A tyrosine on a helix, with an aromatic ring for packing and a hydroxyl for hydrogen bonding, was the most distinctive residue of this site on a CoA-binding protein from Bacteriovoracaceae. The binder was a nanobody (VHH). All structures and outcomes described here were computed predictions, and none came from a binding assay.

Target sequence, possibly one domain of the full protein: MKVVVFGYSENPERYSNMAANLLHDYKHEVVTINPRQEEELKKINTTFHTLTLYVNPQISDKYQDLLLSSKPKRVIFNPGTENPALEKKFEAQGAEVVIGCTLVMLRTQQFD

Starting nanobody: EVQLVESGGGLVQAGGSLRLSCVASGIDVSSHILAWYRQPPGNERDWVATIVESYAFYADSVKGRFTVSRDNAKNTLYLQMNSLEPEDTATYYCWDLQSDIWGQGTLVTVSS

Structure prediction before any mutation:
């Protein structure tokens, strides 16, 4: 499926980098967005299934309108990214909200 | 060079407790995603618990009974198992996501 990794880092020690690589290894189409590079935000203007968040709540609040307007079918809040208000807004849109770890879900066959 | 060595398995009565240890070498447990899996006799290997930084995730069958933790000074992952049931009988393995290395396993037998 097509997956947006929001909060991507080029640093291979960061979980968002590992997640993007593992998603690709599991044959998913991956769109990576580093929100500190504002030109990358346009990449979310695509049809996709899953949004996986690797940003703290301050950043997800800053971009919440963008994230909500992307209308994902599923949103994964990885460790340290929990944002109860945004979680409820995605649920209100009908998205599946997962509080979990994308890497663990991939390795445990719970992602598909 | 990465090694994971489990210990602490044994025979325990239903309702009892047991703590498993997984001593790591060749990695720093503080910076890795580590997990416990178990393989019941004649069955597939099942996910039990994962630790990511300070966050822990559990399979539904063990929530509230099992606790995963680590001691960074000892480079060791733990699984505290309480309120054991015969269905918990399995060989328990620790696993490092980044290296994809498994330990040799430690057998836990829960008698009724």
């Amino acid at each position: 499926m097509k997956v947006v990794v929001f909060g991507y880092s080029e640093n291979p020690e960061r979980y968002s980098n590992m997640a993007a690589n593992l998603l690709h290894d599991y044959k998913h189409e991956v769109v990576t967005i580093n929100p500190r590079q504002e030109e990358e935000l346009k990449k979310i203007n695509t049809t996709f299934h899953t949004l996986t968040l690797y940003v703290n709540p301050q950043i997800s609040d800053k971009y919440q309108d963008l994230l909500l307007s992307s209308k994902p079918k599923r949103v994964i809040f990885n460790p340290g990214t929990e944002n109860p208000a945004l979680e409820k807004k995605f649920e209100a849109q009908g998205a599946e909200v997962v509080i979990g770890c994308t890497l663990v879900m991939l390795r445990t066959q719970q992602f598909d | 060079e990465v090694q994971l060595v489990e210990s602490g398995g044994g025979l325990v009565q239903a309702g009892g407790s047991l703590r498993l240890s997984c001593v790591a070498s060749g990695i720093d447990v503080s910076s890795h995603i580590l997990a416990w899996y178990r393989q019941p006799p004649g069955n597939e290997r099942d996910w039990v618990a994962t630790i990511v930084e300070s966050y822990a995730f559990y399979a539904d069958s063990v929530k509230g009974r099992f606790t995963v933790s680590r001691d960074n000074a000892k480079n060791t992952l733990y699984l505290q198992m309480n309120s054991l049931e015969p269905e918990d009988t399995a060989t328990y393995y620790c696993w490092d996501l980044q290296s994809d290395i498994w330990g040799q396993g430690t057998l836990v037998t829960v008698s009724s």

Residues were numbered sequentially along each chain, not by an antibody scheme. The tyrosine was target Y15, and the site also took in helical M18, L22, L103, V104, R107 and T108, and loop residues P79, G80, E82, G100, C101 and Q110. All mutations were in the nanobody. Each mutant was made from the incumbent, the best design up to that point, and compared with it.

E53M+L97F ranked far higher than the starting design and became the incumbent. The start could not be placed on the target with confidence, whereas the mutant had a defined interface. M53 in CDR2 rested against target Y15, and F97 in CDR3 lay against target L22, L103 and R107. Swapping a charged side chain for a nonpolar one and a leucine for a broad ring plausibly suited this largely hydrophobic surface, but the gain could not be divided between the two mutations.

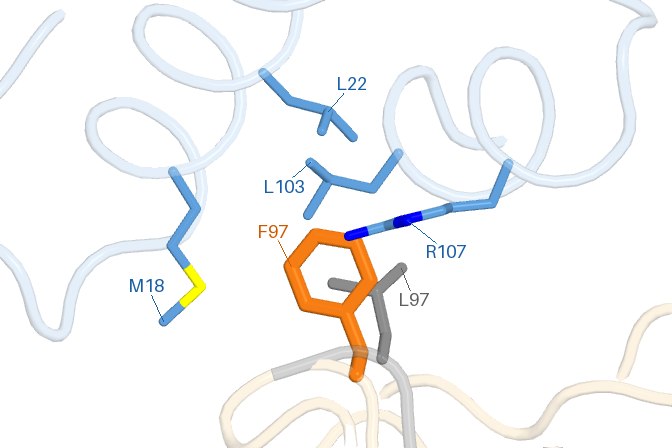
L97F, with the old side chain in gray, the new one in orange and target residues M18, L22, L103 and R107 in blue. The close-ups each come from a single predicted structure, whose polar contacts are dashed; the text counts only contacts that most of the models share.

M53D was expected to reduce affinity, so methionine stayed. The aspartate still lay against target Y15 and added a hydrogen bond to it, but neighboring binder V52 lost its contact with target C101. The new bond may have been too little to repay the cost of stripping water from a carboxylate and disturbing the packing next door.

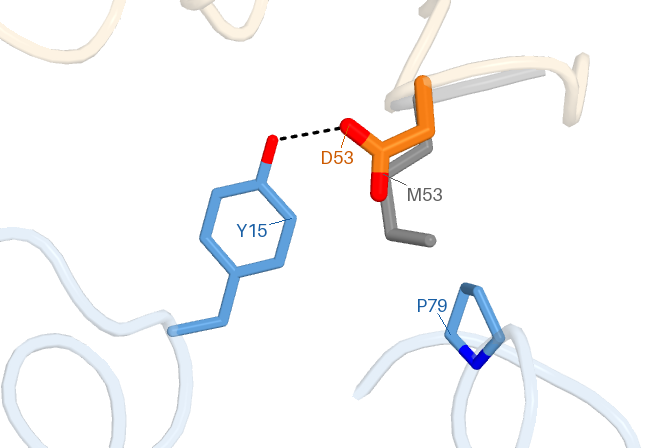
M53D shown with target Y15 and P79.

The CDR2 pair V52L+Y55F was predicted to be very harmful. In the incumbent, V52 fitted against target Y15 and C101, while Y55 lay on target P79 and E82 and hydrogen-bonded to E82 and the backbone of G80. The mutant had no reliable binding geometry. Leucine added bulk and phenylalanine removed the hydroxyl, and either or both could have been responsible.

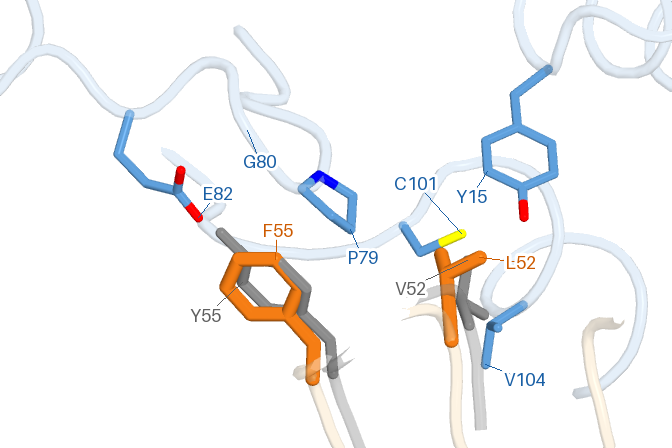
V52L+Y55F amid target Y15, P79, G80, E82, C101 and V104.

V52P also ranked far lower. The valine's fit against target Y15 and C101 gave way to a complex that could not be modelled with confidence. Proline is similar in size to valine, but it restricts the backbone and has no amide hydrogen, so it may have distorted CDR2.

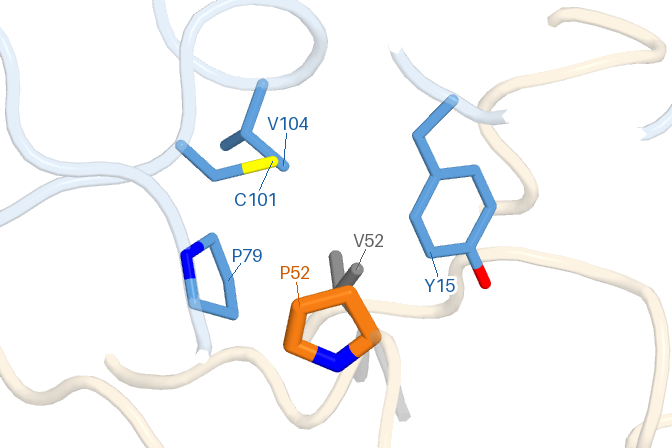
V52P near target Y15, P79, C101 and V104.

A large drop in affinity was expected for I33F, in CDR1. The isoleucine had nestled against target Y15 and L103, and with phenylalanine no dependable placement emerged. The rigid ring was probably too bulky for that space.

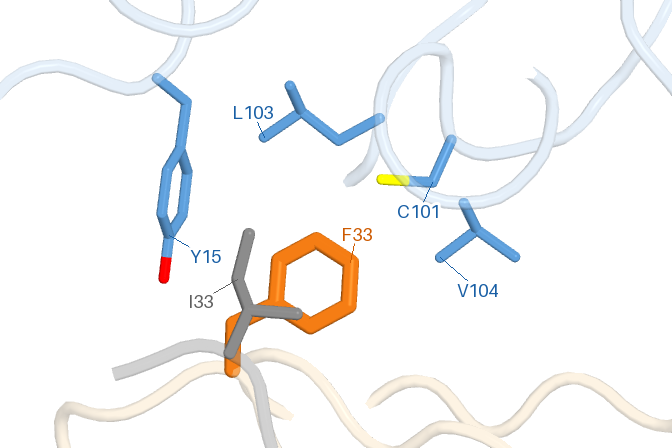
I33F with target Y15, C101, L103 and V104.

Y55D was predicted to be harmful. The aspartate kept contact with target P79 but lost the tyrosine's hydrogen bonds to G80 and E82, and it put a negative charge near the negative E82. Lost bonding and repulsion probably both contributed. A new hydrogen bond from the backbone of binder S31 to target Y15 did not compensate.

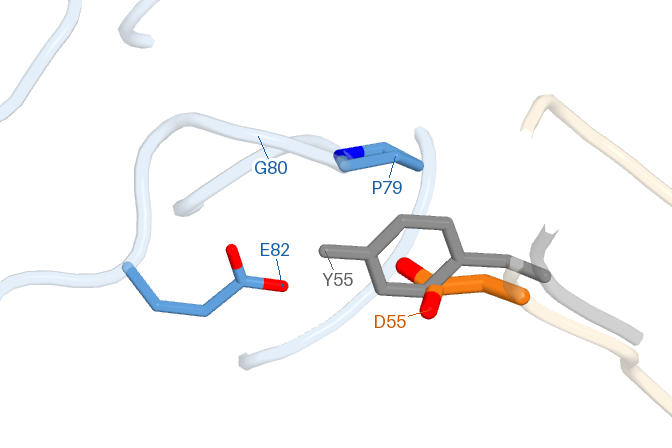
Y55D beside target P79, G80 and E82.

F57I+F97Y ranked far below the incumbent. F57 in CDR2 had covered target G100, C101 and V104, and F97 had lain against target L22, L103 and R107. With both replaced, the nanobody's position became uncertain. Isoleucine offered no flat ring, and tyrosine brought a hydroxyl toward a mostly nonpolar patch, but neither mutation was tried alone.

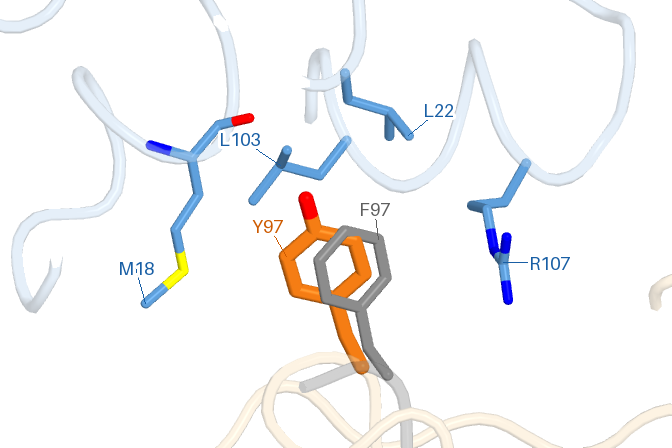
F97Y, one mutation of the pair, with target M18, L22, L103 and R107.

S31G, in CDR1, was predicted to be harmless but no improvement, and serine was retained. Both residues only grazed target Y15, which suggested that the serine side chain contributed little.

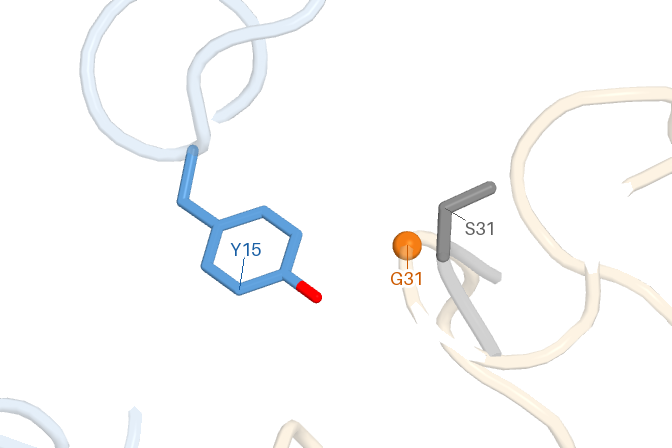
S31G next to target Y15.

Affinity was expected to fall with I33L. Leucine kept the contact with target L103 but not with Y15. Elsewhere, binder F97 gained contact with target M18 and binder V52 lost target C101. Since leucine and isoleucine are equal in size, the shifted branch point probably altered how the surrounding side chains fitted together.

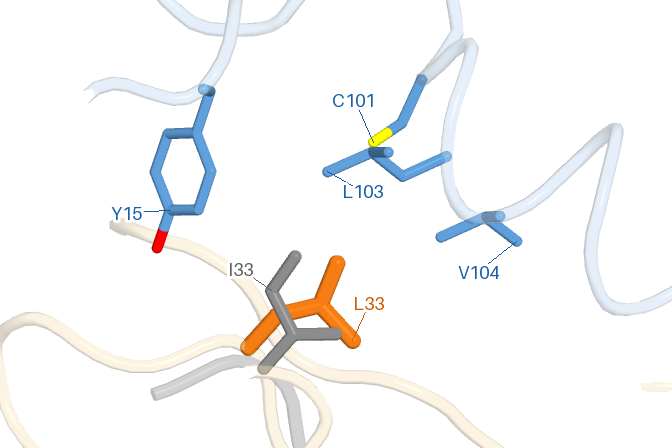
I33L among target Y15, C101, L103 and V104.

A56G, in CDR2, was expected to enhance affinity and was carried forward in the new incumbent. Neither alanine nor glycine touched the target consistently, but the adjacent binder F57 now reached target P79. Glycine allows backbone angles that are unfavorable for alanine, so it may have let the loop settle with that ring better placed.

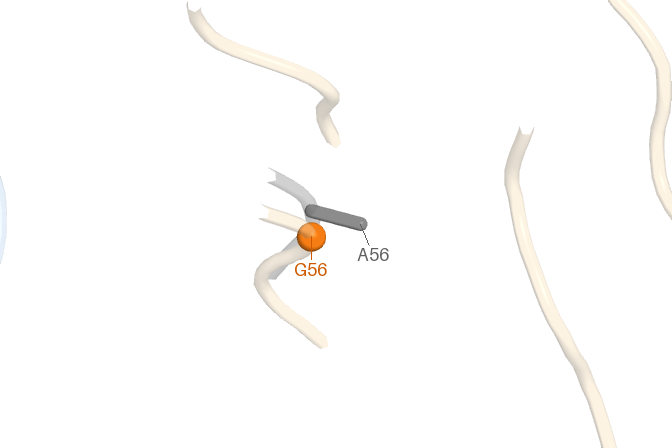
A56G, with no target residue close enough to be drawn.

I33M was predicted to be helpful, and this mutant became the incumbent. Where isoleucine had touched target Y15 and L103, methionine touched L103 and V104. It gave up Y15 just as leucine had, so that loss alone could not explain the leucine result. A long, flexible, unbranched chain seemed to follow the helix surface better than a branched chain or a ring.

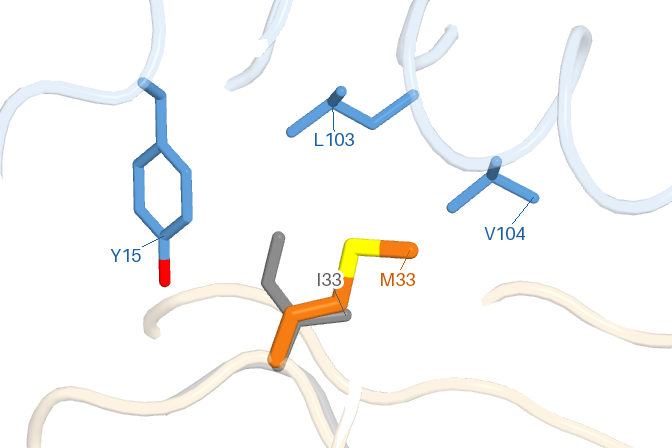
I33M alongside target Y15, L103 and V104.

Y55I ranked lower than that incumbent. Isoleucine preserved the contact with target P79 but lost the packing against E82 and the hydrogen bonds to E82 and the G80 backbone. With no charge introduced this time, the result suggested that the tyrosine's reach and hydrogen bonding were valuable in themselves.

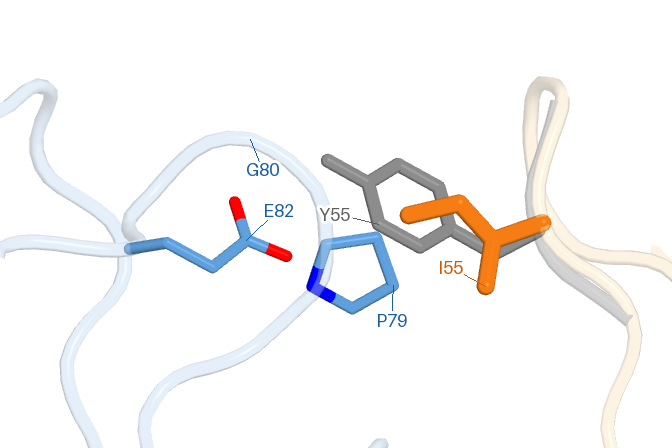
Y55I shown with target P79, G80 and E82.

The ranking was essentially unchanged by S54D, which was not adopted. This CDR2 position made no lasting contact with the target as serine or as aspartate, so the added charge probably stayed in solvent.

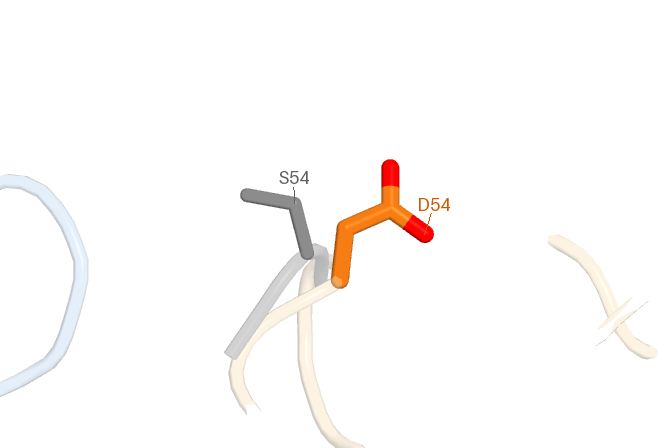
S54D, with no target residue near enough to appear.

D100N, in CDR3, was likewise predicted to be neutral and was left out. Neither side chain engaged the target in a sustained way, and removing the charge made no evident difference.

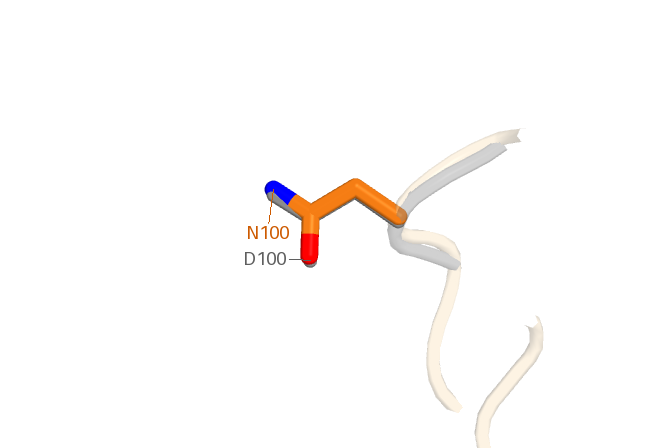
D100N in the nanobody, with no target residue within drawing range.

W95Q was expected to reduce affinity. The tryptophan in CDR3 had lain against target R107, which glutamine only brushed. An indole gives arginine a broad face for packing and possibly a cation–π interaction, and a smaller amide probably could not replace it.

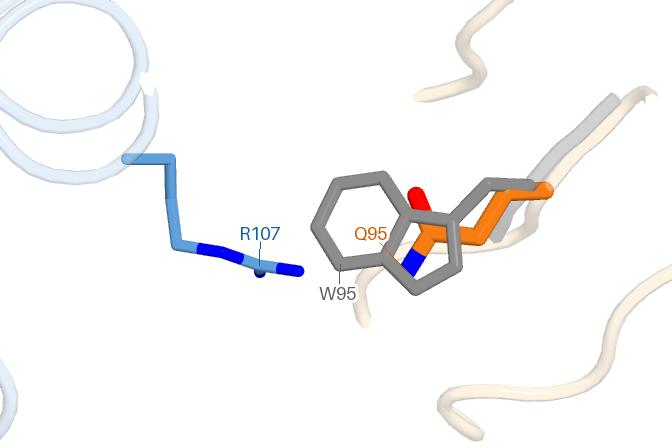
W95Q beside target R107.

F57D was predicted to be severely harmful. The phenylalanine had spanned target P79, G100, C101 and V104, whereas aspartate made only glancing contact with V104 and Q110. Binder Y55 shifted onto target G100 and C101, giving up its packing on E82 and its hydrogen bonds to G80 and E82. The backbone of binder S31 gained a hydrogen bond to target Y15. Replacing the ring with a small charged group thus appeared to unsettle its CDR2 neighbor as well.

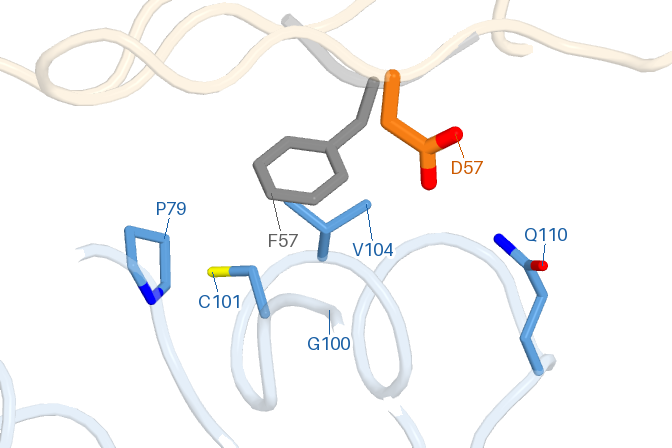
F57D with target P79, G100, C101, V104 and Q110.

F57N ranked far lower too. Without the ring over target P79, G100, C101 and V104, no trustworthy arrangement of the complex was found. Asparagine is uncharged, so the problem it shared with aspartate was more likely the loss of a large nonpolar surface than charge alone.

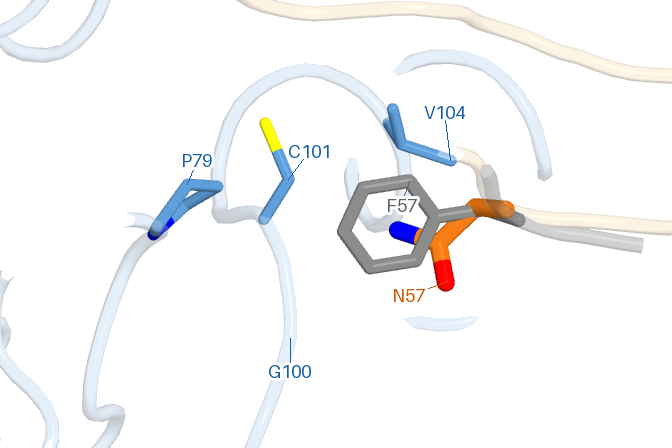
F57N near target P79, G100, C101 and V104.

For T50V, in CDR2, the prediction was a sharp loss of affinity, and threonine stayed. Both residues lay against target V104, so the contacts did not explain the result. The two have nearly the same shape, and a role for the threonine hydroxyl within the nanobody remained only a guess.

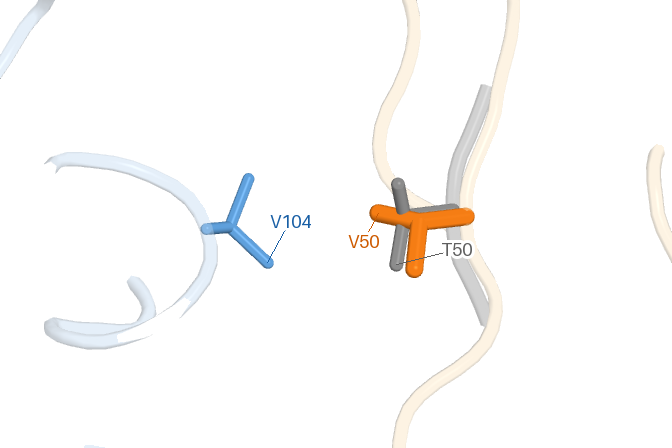
T50V next to target V104.

The best design overall was I33M+E53M+A56G+L97F, which ranked far higher than the start and had a confidently predicted interface.

Final nanobody: EVQLVESGGGLVQAGGSLRLSCVASGIDVSSHMLAWYRQPPGNERDWVATIVMSYGFYADSVKGRFTVSRDNAKNTLYLQMNSLEPEDTATYYCWDFQSDIWGQGTLVTVSS

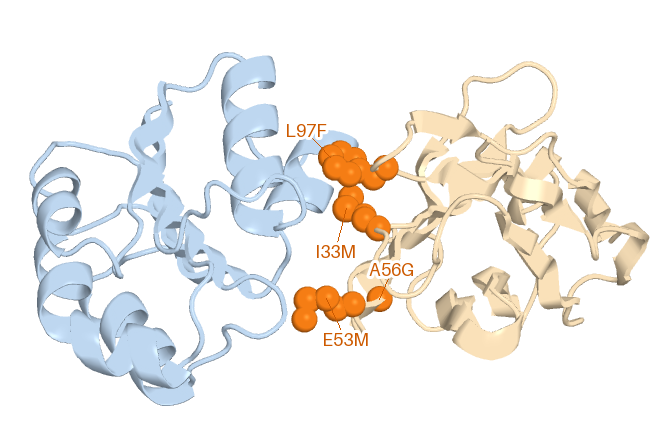
The whole final complex, with the target in pale blue, the nanobody in pale orange and the side chains that differ from the start as orange spheres.

Taken together, the predictions favored a mostly hydrophobic binding face with a polar anchor in CDR2. That anchor was binder Y55, whose ring lay on target P79 and E82 and which hydrogen-bonded to E82 and the G80 backbone. Next to it, the large nonpolar ring of F57 covered target P79, G100, C101 and V104, apparently helped by glycine at 56. Compact V52 fitted against target Y15, P79 and C101. Methionine was preferred to aspartate at 53, although in the final model it touched target P79 rather than Y15.

Along the target's helices, the predictions favored flexible methionine at binder position 33 for L103 and V104, threonine at 50 for V104, and tryptophan at 95 for R107. Binder F97 lay across target M18, L22, L103 and R107, though its contribution was never isolated. Framework W47 touched target V104 and T108, and Q98 in CDR3 touched target M18, but neither was varied.

The changes to avoid, by these predictions, were small polar residues at binder position 57, aspartate or isoleucine at 55, aspartate at 53, proline at 52, phenylalanine or leucine at 33, glutamine at 95 and valine at 50. Positions 31, 54 and 100 tolerated the substitutions tried but gained nothing from them.